Target, RNase P component 2 from unclassified Candidatus Hadarchaeia: MRRKRRYIAFEFMGEASKREISWAINHVLHARKMEVDKTMLKLVLYDTDSRRGLLRCGHKQVNEVKAAMLSIKKIGGKEASFVILGVSGTVKAAKRKFLAPA

Starting nanobody, numbered sequentially along the chain: EVQLQESGGGLVQAGGSLRLSCAASGRTSDGFDIGWFRQAPGKEREFVAEISWTGRLTYYADSVKGRFTISRDNAKNTVYLQMNSLKPEDTAVYYCAARSDGFGAYDYWGQGTQVTVSS

Here is the predicted structure of the unmutated complex.
């Protein structure tokens, strides 16, 4: 009926800004020729100290987006990796479950 | 607002080289990711390459990887596309485009420059 949102909580290991992480994920999704609804795709949070963030996507595309994130091994020629902490239906629940208070 | 102007297009023989420029003007202080796209007659516009706002990250379509190089000079607010080993299938109007978010739409587009590769 209506498109539902999901929030993928992740930890990122490597040297990249919030904007560069978004950039890398977008291009991996493009390279995999996925029809990802980009109106649903947003890096909602990224804390540079904890290296944890929330990536919003459509509920039907969660597994594909997780796979794309996990496939990233380098950004800018330097090693990078993602660890998926969990998935939630709301930002509030994701923060509580996966992004401990700072 | 940001305005983009492509230049450097022209007629070149297969195997030749051409360098396109995308000059940005207006409010450019925040920096933009700059992408190159191309569109041949009767075909959909396709992605060619993108460079991040700092120039640190680049990405290429498979069809041009190894032949094209994207670079930028932020002091001049200009992005370059060096095109080597050109093929007739590279014939298209080339557009540069700017966006401020890695997932966002390209909000600003140039008017295009024609590249024609003859065999």
């Amino acid at each position: 009926m209506r498109r539902k949102r999901r929030y993928i909580a992740f930890e990122f290991m490597g040297e990249a800004s919030k904007r560069e992480i978004s950039w890398a994920i977008n291009h991996v999704l493009h390279a995999r020729k996925m029809e990802v609804d980009k109106t649903m795709l947003k890096l909602v949070l990224y804390d540079t100290d904890s290296r944890r963030g929330l990536l919003r996507c459509g509920h039907k595309q969660v597994n594909e987006v997780k796979a794309a994130m996990l496939s990233i091994k380098k950004i800018g020629g330097k090693e990078a990796s993602f660890v998926i902490l969990g998935v939630s239906g709301t930002v509030k629940a994701a923060k509580r479950k996966f992004l401990a208070p700072a | 607002e940001v305005q983009l102007q492509e230049s450097g297009g022209g007629l070149v023989q297969a195997g030749g080289s051409l360098r396109l420029s995308c000059a940005a003007s207006g409010r450019t202080s925040d920096g933009f990711d700059i992408g190159w796209f191309r569109q041949a007659p009767g075909k959909e516009r396709e992605f060619v390459a993108e460079i991040s706002w700092t120039g640190r990250l680049t990405y290429y379509a498979d069809s041009v990887k190894g032949r094209f190089t994207i670079s930028r000079d932020n002091a001049k607010n200009t992005v370059y596309l060096q095109m080597n080993s050109l093929k007739p299938e590279d014939t298209a109007v080339y557009y540069c485009a700017a966006r401020s978010d890695g997932f966002g739409a390209y909000d600003y587009w140039g008017q295009g420059t024609q590249v024609t590769v003859s065999s």

All structures and outcomes here come from computation, not from experiment.

## Step 1: D30N/D33E/T58N

In the binder's CDR1, Asp30 grazes target Arg19 and Asp33 forms a salt bridge with it, while Thr58 in CDR2 brushes target Trp23. The variant is expected to be a stronger binder and is carried forward. Glu33 keeps the bridge and adds packing against Trp23, a possible source of the gain. Asn30 makes no steady contact, and Asn58 stays peripheral.

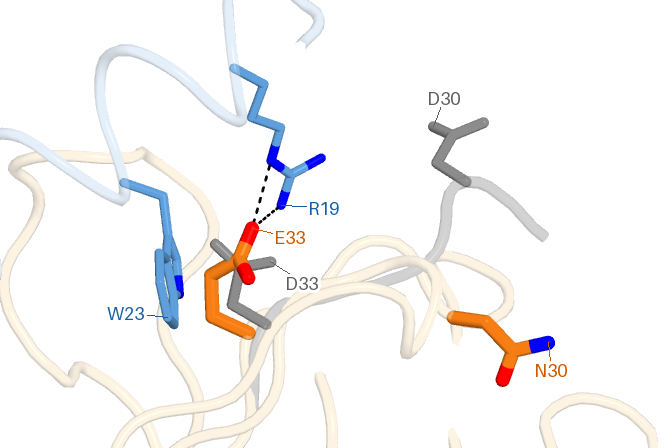
D33E and D30N near Arg19 and Trp23, with old side chains gray, new ones orange and target residues blue. Each close-up shows one of several predicted models, with close polar atoms joined by dashes; only those that persist from model to model count as bonds in the text.

## Step 2: R99Y/S100E

In CDR3, binder Arg99 lightly touches target Arg19, Trp23, Asn26 and His27, and binder Ser100 hydrogen-bonds to Arg19 through backbone. Predicted affinity is far lower, and the pair is dropped. No reliable pose emerges, so the cause is unclear.

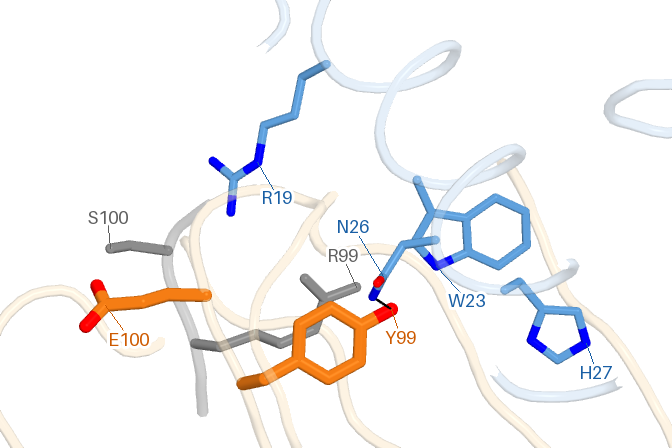
R99Y and S100E with target Arg19, Trp23, Asn26 and His27.

## Step 3: E33F/Y59W

Binder Glu33 pairs with target Arg19, and Tyr59 in CDR2 rests on target Trp23 and His27. These replacements are predicted to destabilize the complex greatly. Both new rings pack, with Trp59 also reaching target Ala31, but the salt bridge disappears and binder Glu50 stops packing on His27. Nonpolar contact probably cannot make up for the charge pair.

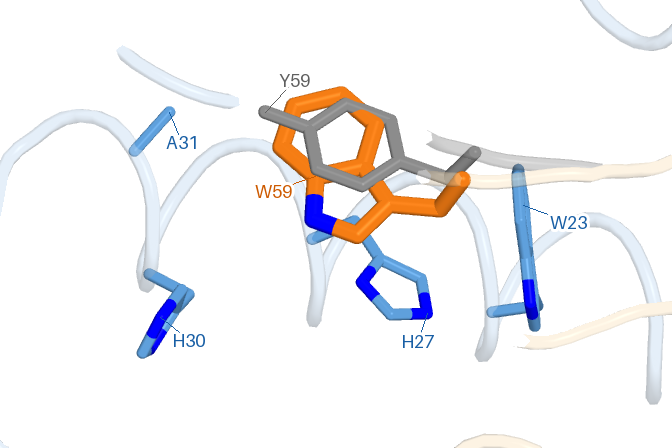
Y59W with target Trp23, His27, His30 and Ala31.

## Step 4: E33P/Y59R

The same two binder residues change, Glu33 at target Arg19 and Tyr59 at target Trp23 and His27. This is expected to hurt badly. The binder has no dependable placement, perhaps because proline cannot pair with arginine and Arg59 puts a charge where a ring lay.

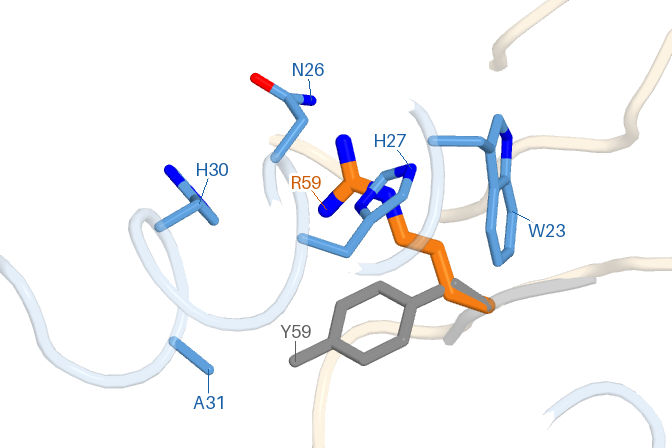
Y59R, laid onto the earlier pose, with target Trp23, His27 and His30.

## Step 5: L57P/F103Y

Leu57 in CDR2 contacts target Glu20, Trp23 and Ile75. Phe103 in CDR3 nestles among target Ser22, Ile25, Asn26, Leu41, Lys42 and Leu55. The variant is expected to be a much weaker binder, and its pose is uncertain. Proline may distort CDR2, or the added hydroxyl may suit the largely nonpolar pocket poorly.

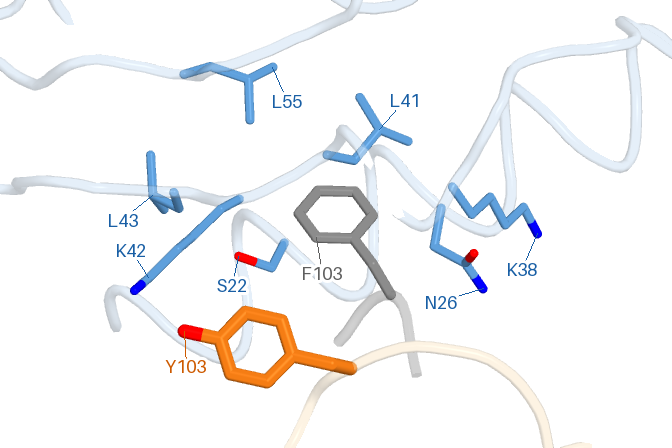
F103Y, laid onto the earlier pose, with target Ser22, Asn26, Leu41 and Leu55.

## Step 6: E33V/L57P

Binder Glu33 bridges to target Arg19, and both it and binder Leu57 lie against target Trp23. The pair is predicted to be strongly deleterious. No convincing complex forms, plausibly because valine lacks the charge and proline lacks leucine's reach.

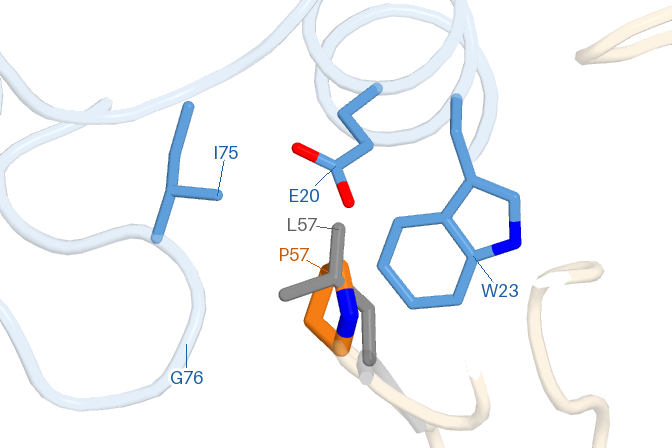
L57P, laid onto the earlier pose, with target Glu20, Trp23 and Ile75.

## Step 7: R56Y/Y59S/F103I

Arg56 in CDR2 forms a salt bridge with target Glu20, binder Tyr59 covers target Trp23 and His27, and binder Phe103 occupies the pocket by target Leu41. Predicted affinity falls sharply, and the pose is unresolved. Losing a charge pair and two packed rings together may remove too much support.

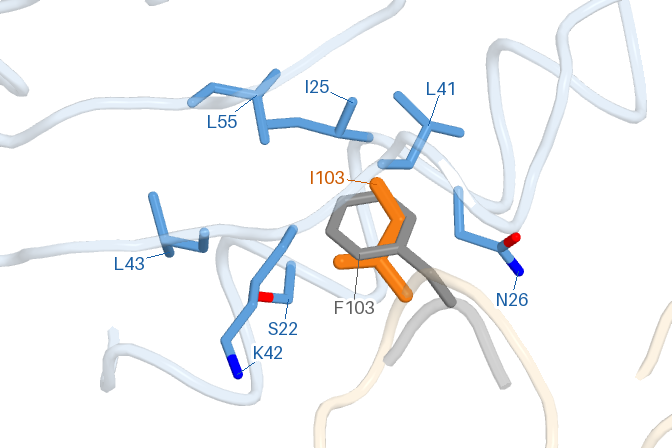
F103I with target Ser22, Ile25, Leu41 and Leu55.

## Step 8: S100F/G102V

Binder Ser100 has a backbone hydrogen bond to target Arg19, while Gly102, also in CDR3, only skims target Ser22, Trp23 and Asn26. The replacements are predicted to stabilize the complex, giving a new best design so far. Phe100 keeps the bond, and Val102 packs against Arg19, Ser22 and Trp23. Binder Tyr59 gains contact with target His30, though binder Trp53 no longer packs on Arg19. Valine probably fills space that glycine left along the target helix, but its effect is not isolated.

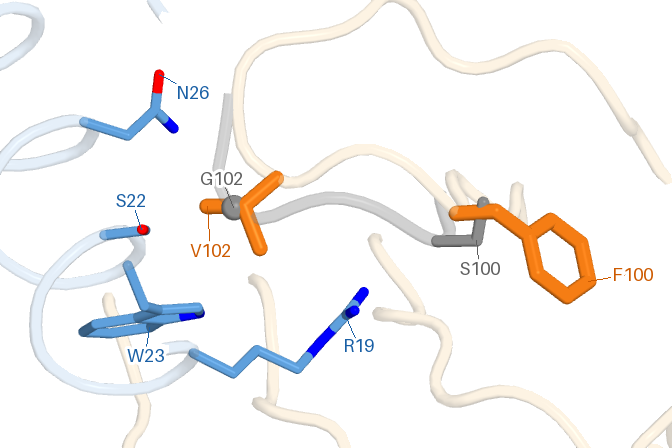
G102V and S100F with target Arg19, Ser22, Trp23 and Asn26.

## Step 9: E33D/T54E

Binder Glu33 contacts target Arg19 and Trp23, and Thr54 in CDR2 sits at the edge of target Glu20. The change is expected to help, and later steps build on it. Asp33 preserves both the salt bridge and the packing. Glu54 hydrogen-bonds to target Ser17 and lies against Glu20 despite their like charges.

Elsewhere, binder Arg99 and Val102 gain backbone hydrogen bonds to target Arg19 and Asn26, respectively. Binder Glu50 trades its bonds to Trp23 and target His27, and its packing on His27, for packing on Trp23. The new interactions apparently outweigh these losses and the repulsion.

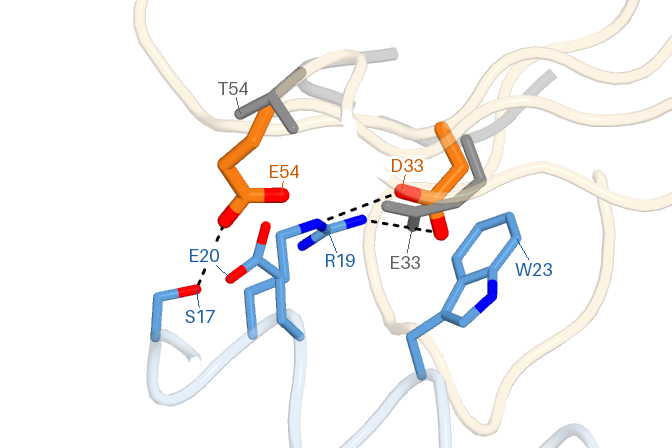
E33D and T54E with target Ser17, Arg19, Glu20 and Trp23.

## Step 10: R56T/L57D

Binder Arg56 bridges to target Glu20 and hydrogen-bonds to the backbone of target Glu15. Beside it, Leu57 touches target Glu20, Trp23 and Ile75. A much weaker binder is expected. Thr56 loses both polar interactions, and Asp57 packs only on Trp23. Removing a positive charge and adding a negative one probably suits this acidic patch poorly.

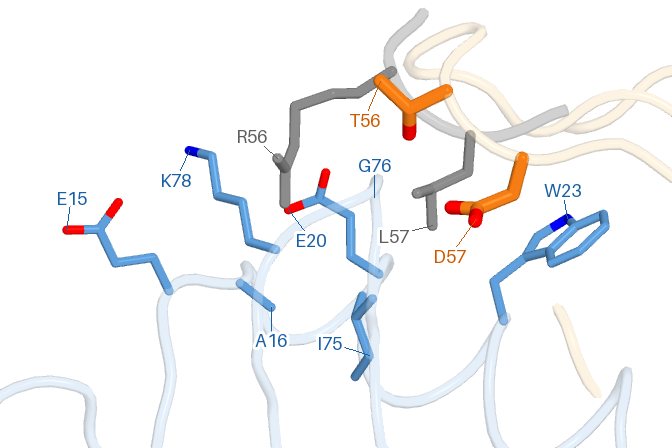
L57D and R56T with target Glu15, Glu20, Trp23 and Ile75.

## Step 11: S52K/V102W

Ser52 in CDR2 leans on target Trp23, and binder Val102 fits against target Arg19, Ser22, Trp23 and Asn26. The replacements are predicted to destabilize the complex severely. There is no trustworthy pose, but both new side chains are much larger, so crowding is a reasonable guess.

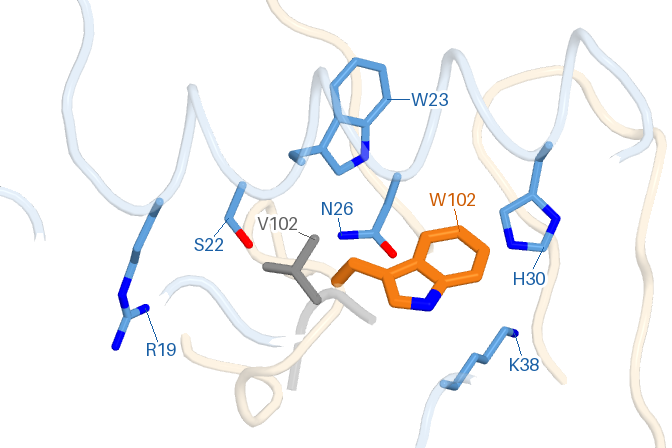
V102W with target Arg19, Ser22, Trp23 and Asn26.

## Step 12: F32G/S52T/F103L

Phe32 in CDR1 grazes target Arg19, binder Ser52 meets target Trp23, and binder Phe103 sits in its pocket. Predicted affinity is much lower, with no settled pose. Glycine may loosen CDR1, threonine may crowd Trp23, or leucine may fit the pocket less well.

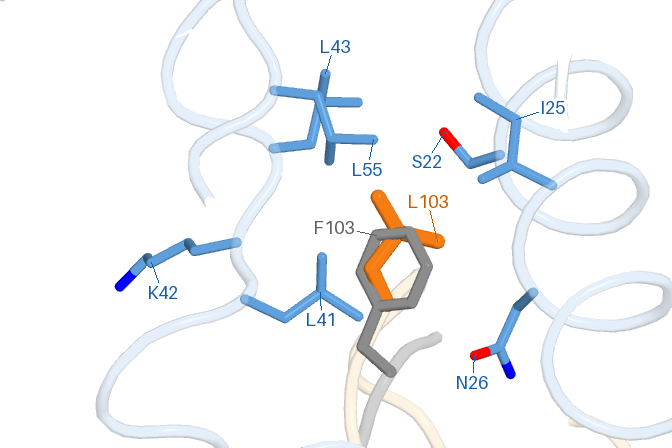
F103L with target Ser22, Ile25, Leu41 and Leu55.

## Step 13: Y59H/F103I

Binder Tyr59 now packs only on target His27, while binder Phe103 spans the pocket from target Ser22 to Leu55. The pair is expected to hurt considerably. His59 still meets His27, but Ile103 packs on target Leu41 alone. Binder Arg99 and Val102 also lose their backbone bonds, suggesting that the phenyl ring helps seat CDR3.

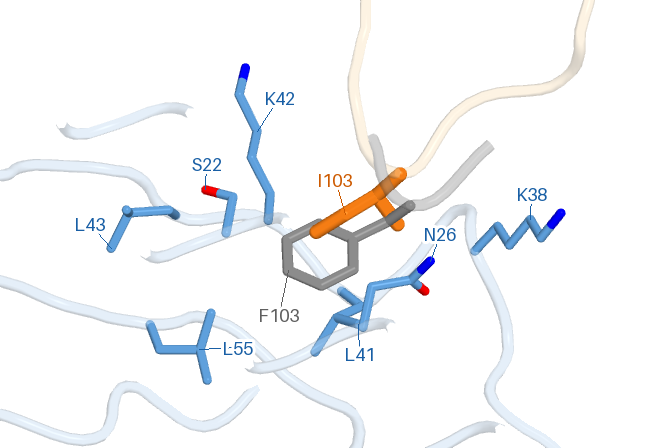
F103I with target Ser22, Asn26, Leu41 and Leu55.

## Step 14: D33A/L57W/V102G

Binder Asp33 pairs with target Arg19, and binder Leu57 and Val102 both press on target Trp23. The trio is predicted to be highly deleterious and yields no credible pose. Earlier designs tolerate Gly102, so the missing acid or the bulky tryptophan seems the likelier main cause.

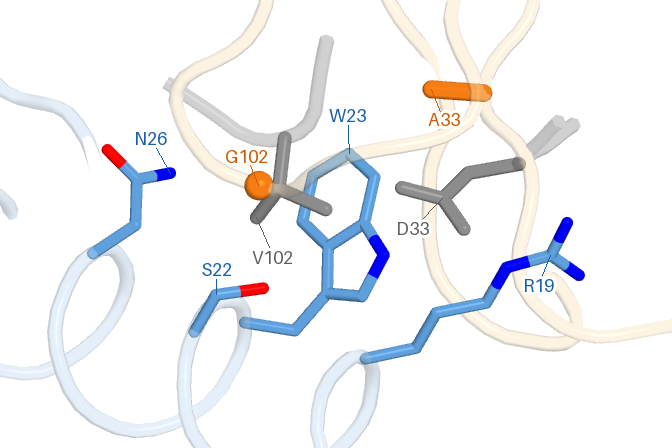
V102G and D33A with target Arg19, Ser22, Trp23 and Asn26.

## Step 15: F100Y/F103L

Binder Phe100 bonds to target Arg19 through backbone, and binder Phe103 fills the pocket. Predicted affinity drops steeply. Tyr100 keeps the bond. Leu103 retains several contacts and reaches target Leu43, but misses target Ile25 and Leu55, and binder Arg99 and Val102 again lose their backbone bonds. An aliphatic side chain seems a poor substitute for the flat ring.

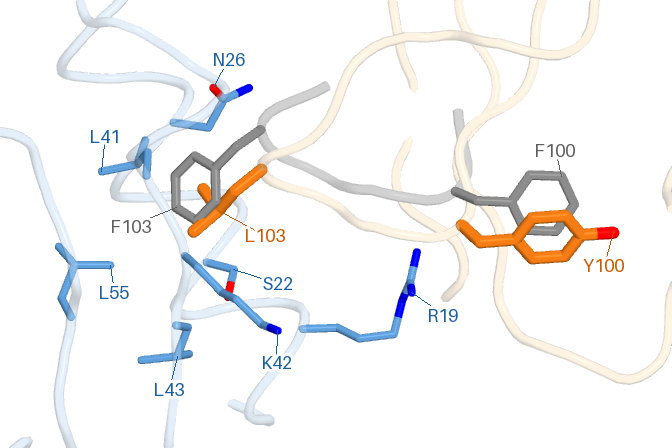
F103L and F100Y with target Arg19, Ser22, Leu41, Leu43 and Leu55.

## Step 16: R56K/L57I

Binder Arg56 engages target Glu15 and Glu20, and binder Leu57 extends to target Ile75. The variant is expected to be a far weaker binder. Lys56 merely brushes Glu20, Ile57 falls short of Ile75, and the backbone bonds of binder Arg99 and Val102 vanish. Shape appears to matter even when charge and hydrophobicity are conserved.

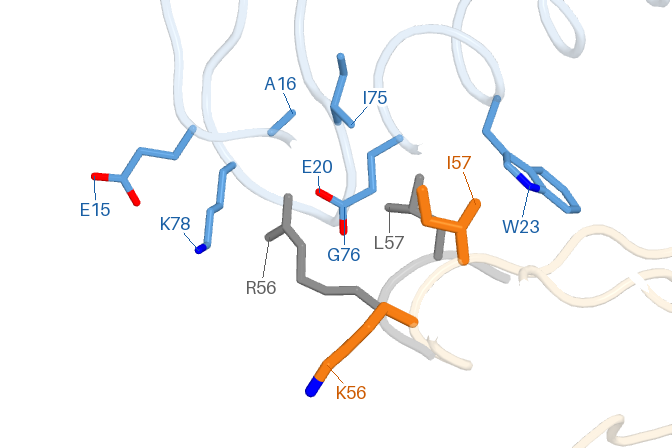
L57I and R56K with target Glu15, Glu20 and Ile75.

## Step 17: G31D/R56K

Gly31 in CDR1 skims target Arg19, and binder Arg56 holds target Glu20 and the Glu15 backbone. A large destabilization of the complex is predicted, and the pair is dropped. Asp31 finds no steady partner, and Lys56 again loses both interactions. Binder Asp33 gains a hydrogen bond to target Trp23 and binder Tyr59 packs on it, apparently without compensating. Lysine's single amino group probably cannot do the work of arginine's broad guanidinium.

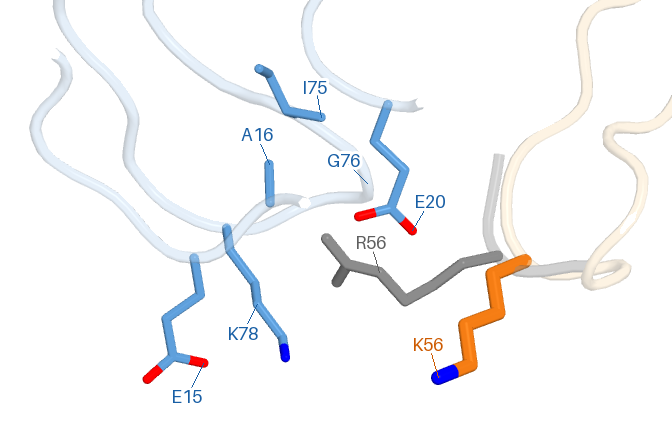
R56K with target Glu15, Ala16 and Glu20.

## Step 18: D33K/Y59N

Binder Asp33 bridges to target Arg19 and touches target Trp23, while binder Tyr59 lies on target His27. This is expected to hurt greatly, and no reliable pose is found. Lysine would likely repel Arg19, and asparagine offers no ring for packing.

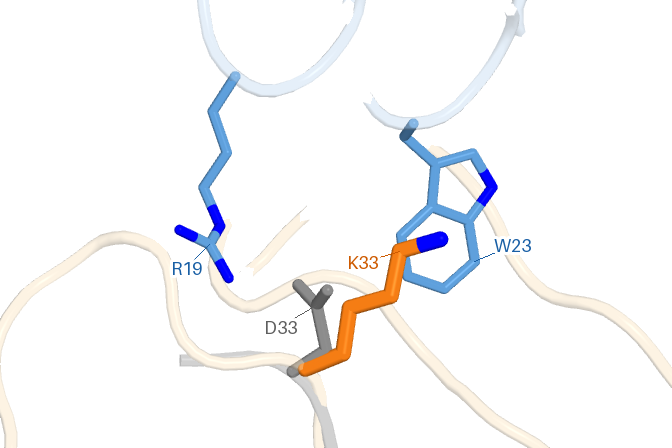
D33K, laid onto the earlier pose, with target Arg19 and Trp23.

## What the predictions favor

The best design overall comes from step 9 and carries D30N/T54E/T58N/S100F/G102V. Its modelled interface is confident, and its predicted affinity is far higher than at the start.

Final sequence: EVQLQESGGGLVQAGGSLRLSCAASGRTSNGFDIGWFRQAPGKEREFVAEISWEGRLNYYADSVKGRFTISRDNAKNTVYLQMNSLKPEDTAVYYCAARFDVFGAYDYWGQGTQVTVSS

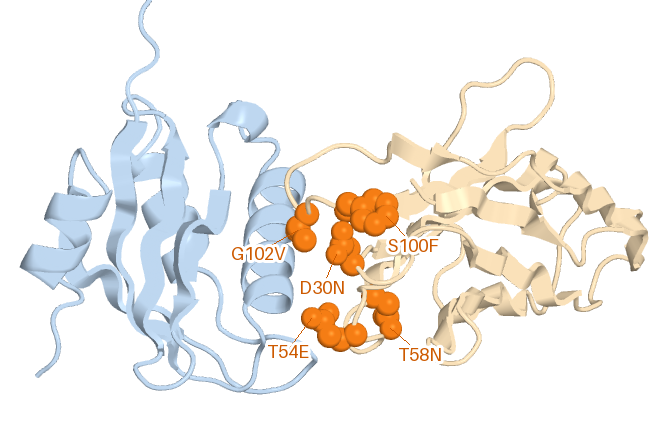
The final complex, target pale blue and binder pale orange, with side chains that differ from the start as orange spheres.

Every step combines replacements, so preferences at single positions are inferences. The predictions favor a binder that grips the target helix from Arg19 to His27, using an acid at binder position 33 for Arg19 and arginine at 56 for target Glu20 and the Glu15 backbone. Binder Glu54 adds a bond to target Ser17. Around target Trp23, they favor a small Ser52, Leu57 and a compact Val102 in the binder, with Tyr59 on His27. Binder position 103 calls for phenylalanine in the pocket lined by target Ile25, Leu41 and Leu55.

The changes to avoid are removing either salt bridge, adding much bulk at 52 or 102, and replacing Leu57, Tyr59 or Phe103. Even close chemical relatives at 56, 57 and 103 appear only in variants predicted to bind far more weakly.